Minibinder design against a YCII-related domain-containing protein

The target is a YCII-related domain-containing protein from Actinomycetes.

Target sequence: MHVLVLGRDGPQFVHEEHPLHEEHQAYMDRWLPRLLARGPLLSPDEHEGSVHVVRVDDPHMGHAFAFEEPFAAAGWYAAVTVTPYLPLTDGTMWDRPRAPRGTRSSFVTATSTPGGTYDDWVFAGSLLDADGLVVGFAGALDLTEHEAAARVPGAEVSRWRRGGRDQEV

Starting binder sequence: MKMSVTLWVDDSEEGLKLLEEMKRLEKEHPDKVVVSRGYDPGAEEESIKHLVEIVKRVIKVQLENEK

Backbone model:
């Protein structure tokens, strides 16, 4: 199974260079075989939060991932949520085609699943409740916030970029 | 930090005790944790216990940071 983990930056989050940034990357290296996607939420260009989609053996493992993560454990987030997630895209964000450098990307959440195919999504999936019922949707597109909002009417849209060691930081 | 925690527990005495412990933490620290229940008759007690210990540790760290 998978979970979507959302972190929202708290007042203690250090955006400047700090040893915990490397600890965070090292933590994610250990989880990399399980990661479907990762990247920061931005507003407009400043780190505001984080998105992780991770394959887990059970939902409690998903919570352990989210809460033992170095930024979370140090209290750098104001909020951390863990939501069961059903992927609608094949492969990881690293397996999927990358947009040209400088392309803006957006993270999208909605109360309903968009119709059609997901071939042009960076990642996409359904949000599930505790009983396994579909209650929403989350994904990322290589589109501006305005374009993403037009693509998924009624969605909440945030600026996003691909994270990880092979990405811009 | 507010942690959104879901515990998947069965109706066993042990499972319900662990849920009660998490609900007690929620009442004591409503700004730090919110707890929901899922039902799973196959839930592993050790997985639930491990999560409860993680949540307690994170709450302790947050309280120390507020001093």
């Amino acid at each position: 199974m998978h979970v979507l983990v959302l972190g929202r930056d708290g007042p203690q989050f250090v955006h400047e260079e700090h040893p915990l940034h490397e600890e965070h990357q090292a933590y994610m290296d250990r989880w990399l075989p399980r990661l479907l996607a990762r990247g920061p939420l931005l507003s407009p260009d400043e780190h505001e939060g984080s998105v992780h989609v991770v394959r887990v053996d059970d939902p409690h493992m998903g919570h352990a991932f989210a809460f033992e993560e170095p930024f979370a454990a140090a209290g750098w987030y104001a909020a951390v949520t863990v939501t069961p997630y059903l992927p609608l895209t094949d492969g990881t964000m690293w397996d999927r085609p990358r947009a040209p450098r400088g392309t803006r990307s957006s993270f999208v959440t909605a109360t309903s699943t968009p119709g059609g195919t997901y071939d042009d999504w960076v990642f996409a999936g359904s949000l599930l409740d505790a009983d396994g019922l579909v209650v929403g949707f989350a994904g990322a597109l290589d589109l501006t916030e305005h374009e993403a909002a037009a693509r998924v009417p009624g969605a909440e849209v945030s600026r996003w970029r691909r994270g990880g060691r092979d990405q811009e930081v | 930090m507010k942690m959104s925690v879901t515990l998947w527990v069965d109706d066993s005495e042990e499972g319900l005790k662990l849920l009660e412990e998490m609900k007690r933490l929620e009442k004591e620290h409503p700004d730090k944790v919110v707890v929901s229940r899922g039902y799973d008759p196959g839930a592993e007690e050790e997985s639930i216990k491990h999560l409860v210990e993680i949540v307690k540790r994170v709450i302790k760290v947050q309280l120390e940071n507020e001093k």

Every structure here is a computed model, and every binding outcome is a prediction drawn from the modelled interface rather than a measurement.

Round 1 tests L7W, and predicted recognition of the target is poorer than in the starting design. L7, on the binder's first strand, only grazes target H60. With tryptophan there, the binder has no reliable placement on the target. The large ring may be hard to accommodate, and the starting sequence remains the working design.

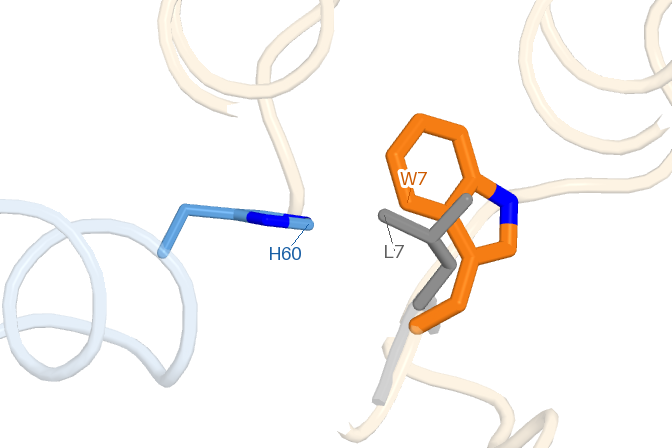
L7W near target H60, with the old side chain in gray, the new one in orange and target residues in blue. Here and below, any dashes link polar atoms that lie close in one sampled model; only those that persist from model to model count as bonds in the text.

Round 2 is N65L, with no predicted gain or loss. N65, near the end of the binder's second helix, hydrogen-bonds to the backbone of target A74. Leucine cannot make that bond and rests against target Q12 instead, so one contact may offset the other. The working design keeps N65.

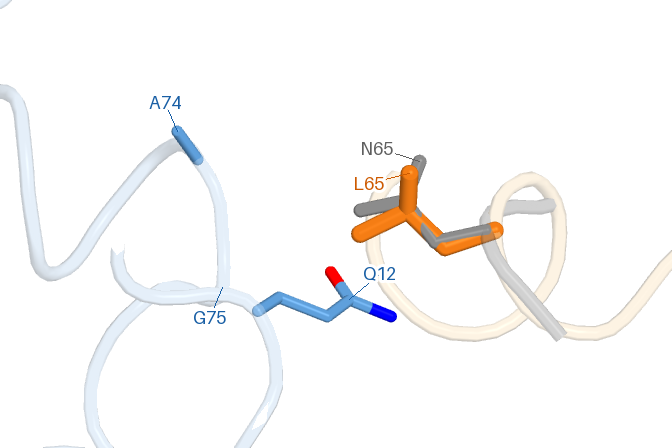
N65L with target Q12, A74 and G75.

In round 3, with M3Y/I54K in place, predicted binding is far weaker than for the working design. Binder M3, on the first strand, lies against target F67, while I54, on the second helix, covers target A64, F67 and E68. The variant has no dependable pose and is dropped. A bulkier ring and a new charge may both disturb the packing around F67, but their effects cannot be separated.

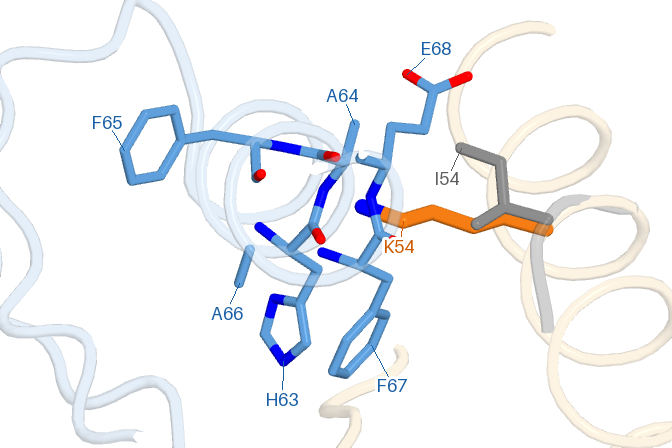
I54K, laid onto the earlier design's pose, with target H63, A64, F67 and E68 among the residues drawn.

Round 4 introduces V5H, which undermines the modelled interaction. V5 points from the binder's first strand toward target H63 and F67, and the histidine variant cannot be placed with confidence. A compact nonpolar side chain probably fits between these rings better than a larger, polar one. V5 stays.

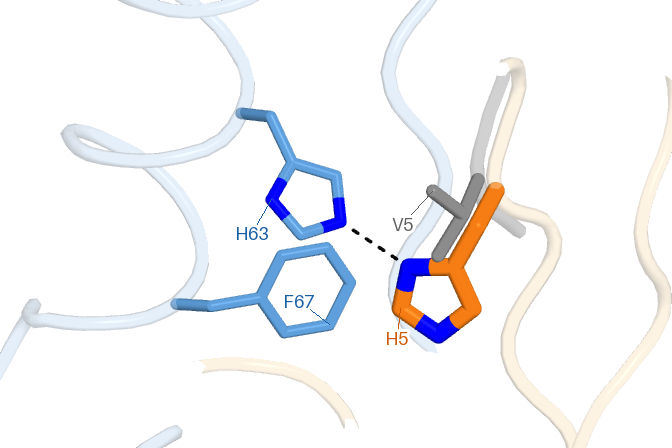
V5H with target H63 and F67.

Under K2L/W8Y, in round 5, the interface is expected to become stronger. On the binder's first strand, L2 keeps the backbone hydrogen bonds that K2 makes with target A78 and V80. Y8 retains tryptophan's packing against target P59, H60 and A130 and its backbone bond to H60, but gives up contact with H63 and P84 and the bond to A130's backbone. The contacts alone do not explain the gain. Leucine may suit the strand's nonpolar surroundings, or the smaller ring may fit more easily, and neither can be credited alone. Both mutations enter the working design.

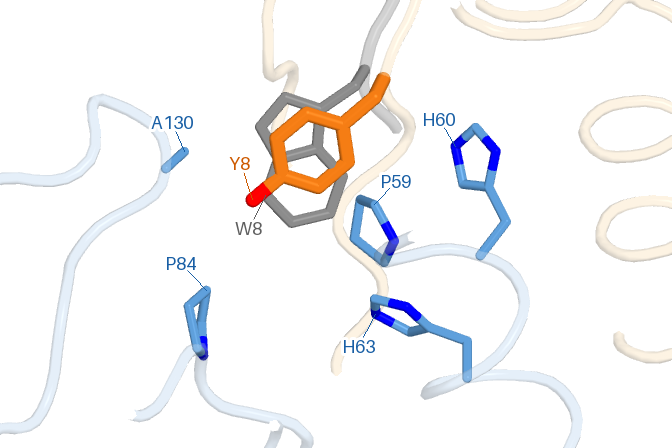
W8Y with target P59, H60, H63, P84 and A130.

In round 6, the M1K variant is predicted to bind the target worse. M1, at the binder's N-terminus, nestles among target A72, Y77, A78 and V80, whereas lysine merely brushes A78 and A79. This largely nonpolar patch seems to suit methionine and offer little to a charged amine. M1 is retained.

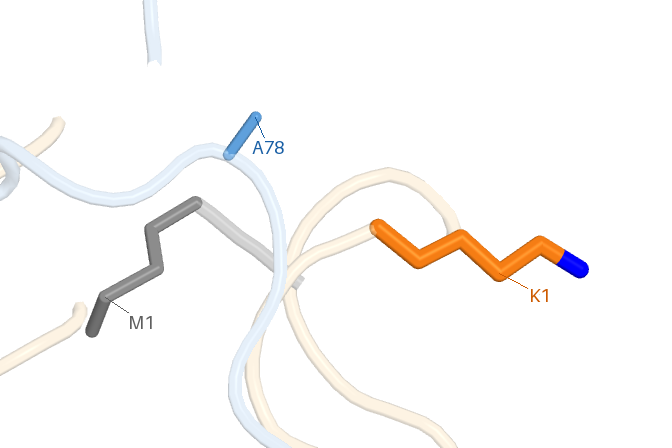
M1K near target A78, with the old binder laid onto the new pose.

Round 7 tests V58N, and predicted recognition is greatly improved over the working design. V58, on the binder's second helix, hardly reaches target F67 and A72. Asparagine hydrogen-bonds to the backbone of F67, and binder V61 now settles against target A74. A short amide plausibly supplies a partner for the target backbone that valine cannot, helping this end of the helix to seat. V58N is carried forward.

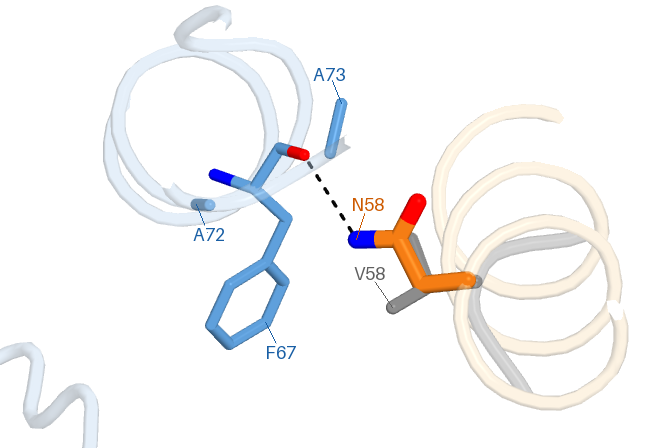
V58N with target F67, A72 and A73.

Round 8 is R37K/N58P, a variant to drop because predicted binding is far worse. R37, on the binder's second strand, makes only glancing contact with target A130, while binder N58 bonds to the F67 backbone. No trustworthy pose emerges for the variant. Proline removes the amide and tends to break helices, making it the likelier cause, though R37K is not tested alone.

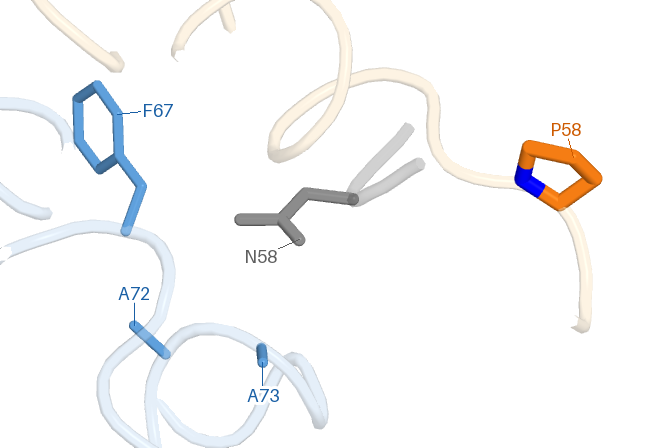
N58P, laid onto the earlier design's pose, with target F67, A72 and A73.

In round 9, with S4T/N58R in place, modelled binding is much weaker than for the working design. Like serine, binder T4 pairs with the backbone of target V80 and touches T81, and it adds hydrogen bonds to the V80 and V82 backbone. Binder R58 still bonds to the F67 backbone and also leans on target F67 and A73. Further along the helix, however, V61 and N65 both lose their contacts with target A74. The long arginine may push the helix end away, although S4T could share the blame. Neither mutation is kept.

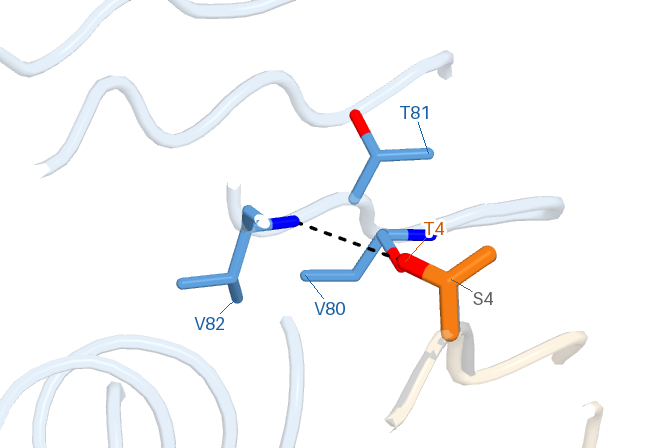
S4T with target V80, T81 and V82.

Round 10 brings G15Q, which reinforces the predicted interaction. Position 15 lies in the binder's first helix, and neither residue makes lasting contact with the target, so the interface offers no explanation. Glutamine favors helices more than glycine does and may steady the binder's own fold. G15Q joins the working design.

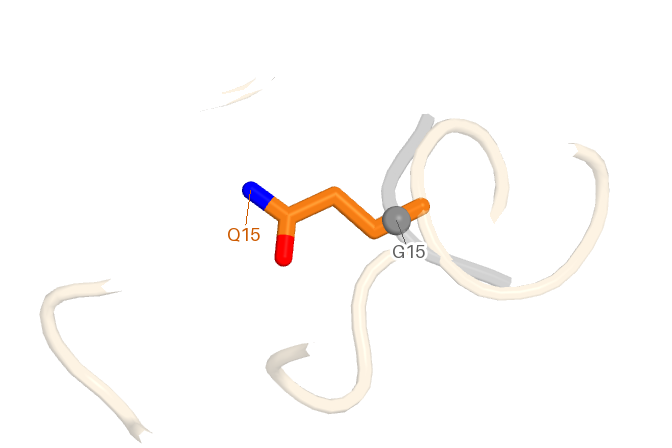
G15Q, with no target residue close enough to be drawn.

Under S4D/S36D, in round 11, the interface is expected to weaken. Binder D4 preserves the backbone pairing with target V80 and the contact with T81, and position 36, on the binder's second strand, stays clear of the target. The contacts do not account for the loss. Aspartate is a poor strand former and could be costly at either position. Both serines remain.

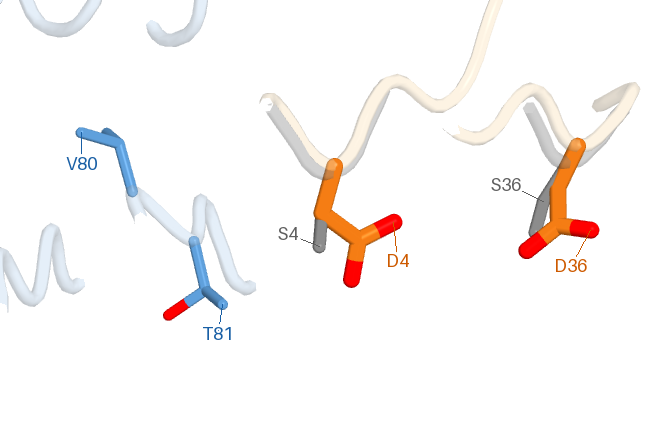
S4D/S36D with target V80 and T81.

In round 12, the M3Y/T6N variant is predicted to bind far worse. Binder Y3 still lies against target F67 and adds a hydrogen bond to the backbone of A72, while N6 keeps threonine's backbone bond to target H63. Binder L7 gains contact with H60, but S4 comes away from target V80 and T81, and V5 from H63. The first strand appears to shift at the expense of its pairing with the target. M3Y has now featured in two large predicted losses, though never alone. The working design is unchanged.

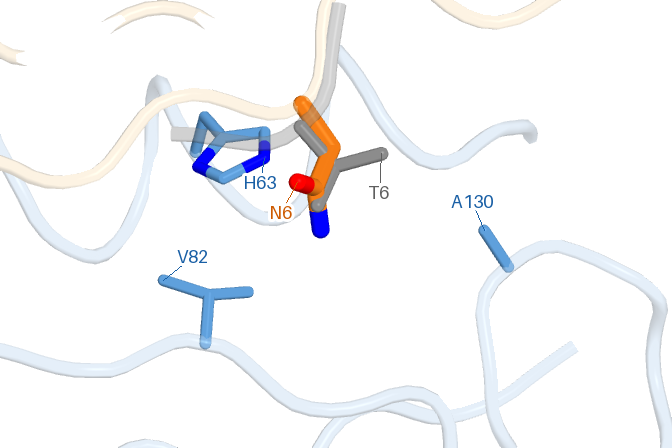
T6N with target H63, V82 and A130.

Round 13 tests L2M, and predicted recognition is about equal to that of the working design. Binder M2 makes the same backbone hydrogen bonds to target A78 and V80 as leucine. These bonds need no particular side chain, and the two residues are similar in size and nonpolar character, which may explain the tie. L2 stays.

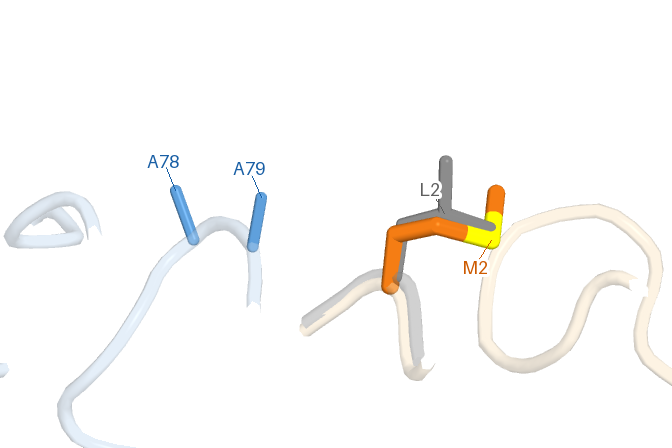
L2M with target A78 and A79.

Round 14 is I54G, which is dropped with far worse predicted binding. Glycine removes the side chain that the binder's second helix lays across target A64, F67 and E68, and the model no longer settles on a convincing pose. Lost packing and a less stable helix could both contribute. This time the mutation stands alone, pointing to I54 as an anchor.

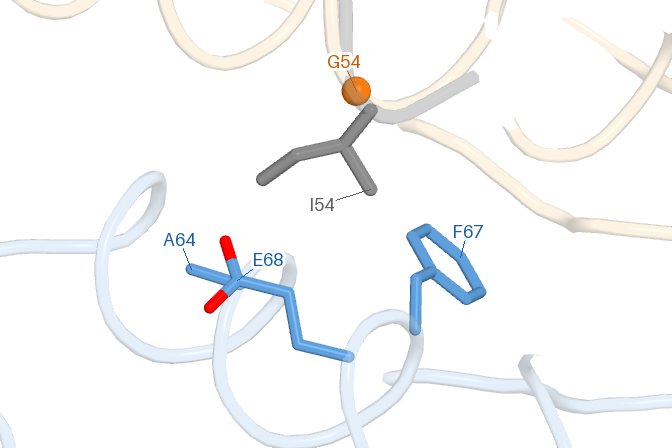
I54G with target A64, F67 and E68.

In round 15, with L51M in place, predicted binding is weaker than for the working design. L51, on the binder's second helix, spans target H60, H63 and F67. Methionine holds the histidines but loses F67, and a new hydrogen bond from binder H50 to target E68 apparently does not compensate. Branched leucine seems to fill this space better and is kept.

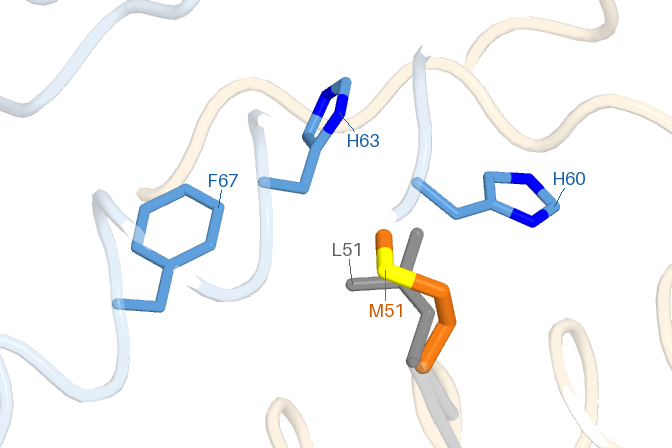
L51M with target H60, H63 and F67.

Round 16 introduces S4N, which undermines the computed interaction. Binder N4 keeps the backbone pairing with target V80 and the contact with T81, so the reason is not visible in the contacts. Every replacement tried here is larger than serine, which may suggest limited room, but only this one is tested alone. S4 remains.

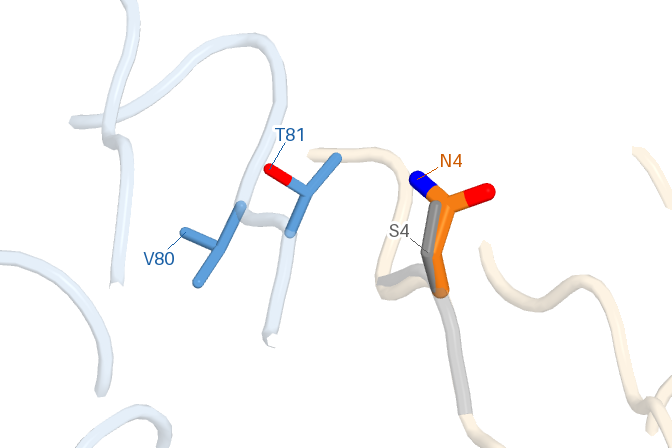
S4N with target V80 and T81.

Under L2W, in round 17, the interface is expected to become weaker. Binder W2 maintains the backbone bonds to target A78 and V80 and adds packing against A79, but distant binder N65 loses a hydrogen bond to target Q12. The bulky ring may tilt the binder slightly in a way that leucine and methionine do not. The mutation is set aside.

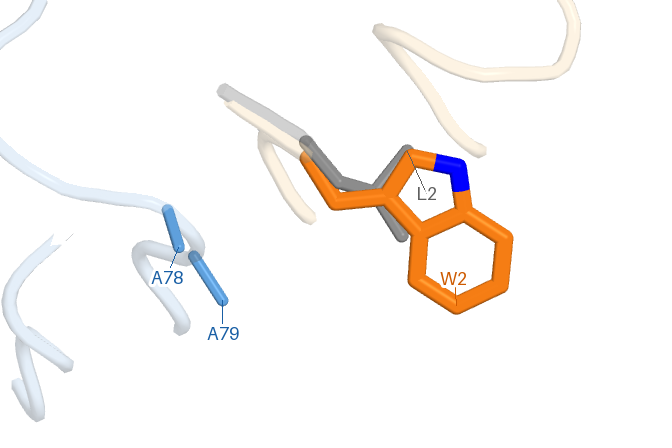
L2W with target A78 and A79.

The best design overall is the working design from round 10, carrying K2L/W8Y/G15Q/V58N. It is predicted to bind far better than the starting design, and its interface is modelled with confidence.

Final binder sequence: MLMSVTLYVDDSEEQLKLLEEMKRLEKEHPDKVVVSRGYDPGAEEESIKHLVEIVKRNIKVQLENEK

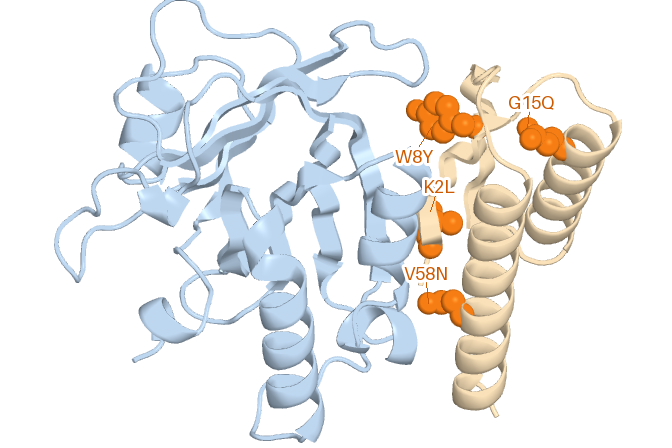
The whole final complex, with the target in pale blue, the binder in pale orange and the side chains that differ from the start as orange spheres.

The predictions favor a binder whose first strand pairs with the target backbone at A78 and V80. Along that strand, they favor methionine at position 1 for the patch around target Y77, a medium-sized nonpolar residue at 2, serine at 4 and compact valine at 5. Position 8 carries an aromatic ring against target P59, H60 and A130, with tyrosine preferred when accompanied by L2.

Target F67 is the center of the nonpolar packing, met by binder M3, V5, L51 and I54, and the helix positions appear to need their branched side chains. Around this core, binder S47 hydrogen-bonds to target H60, R57 forms a salt bridge with target E68, and V61 and N65 hold the helix end against target A74. Asparagine is favored at binder position 58, although its bond to the F67 backbone is not among the steady contacts of the final model. Away from the interface, glutamine is preferred to glycine at binder position 15.

The predictions argue against lysine at binder position 1, tryptophan at 2 or 7, asparagine at 4, histidine at 5, methionine at 51 and glycine at 54. Tyrosine at 3 and proline or arginine at 58 are suspect, but appear only in paired mutations. Extra local contacts are not favored when they come at the cost of the strand pairing, the packing on target F67 or the hold on target A74 and Q12.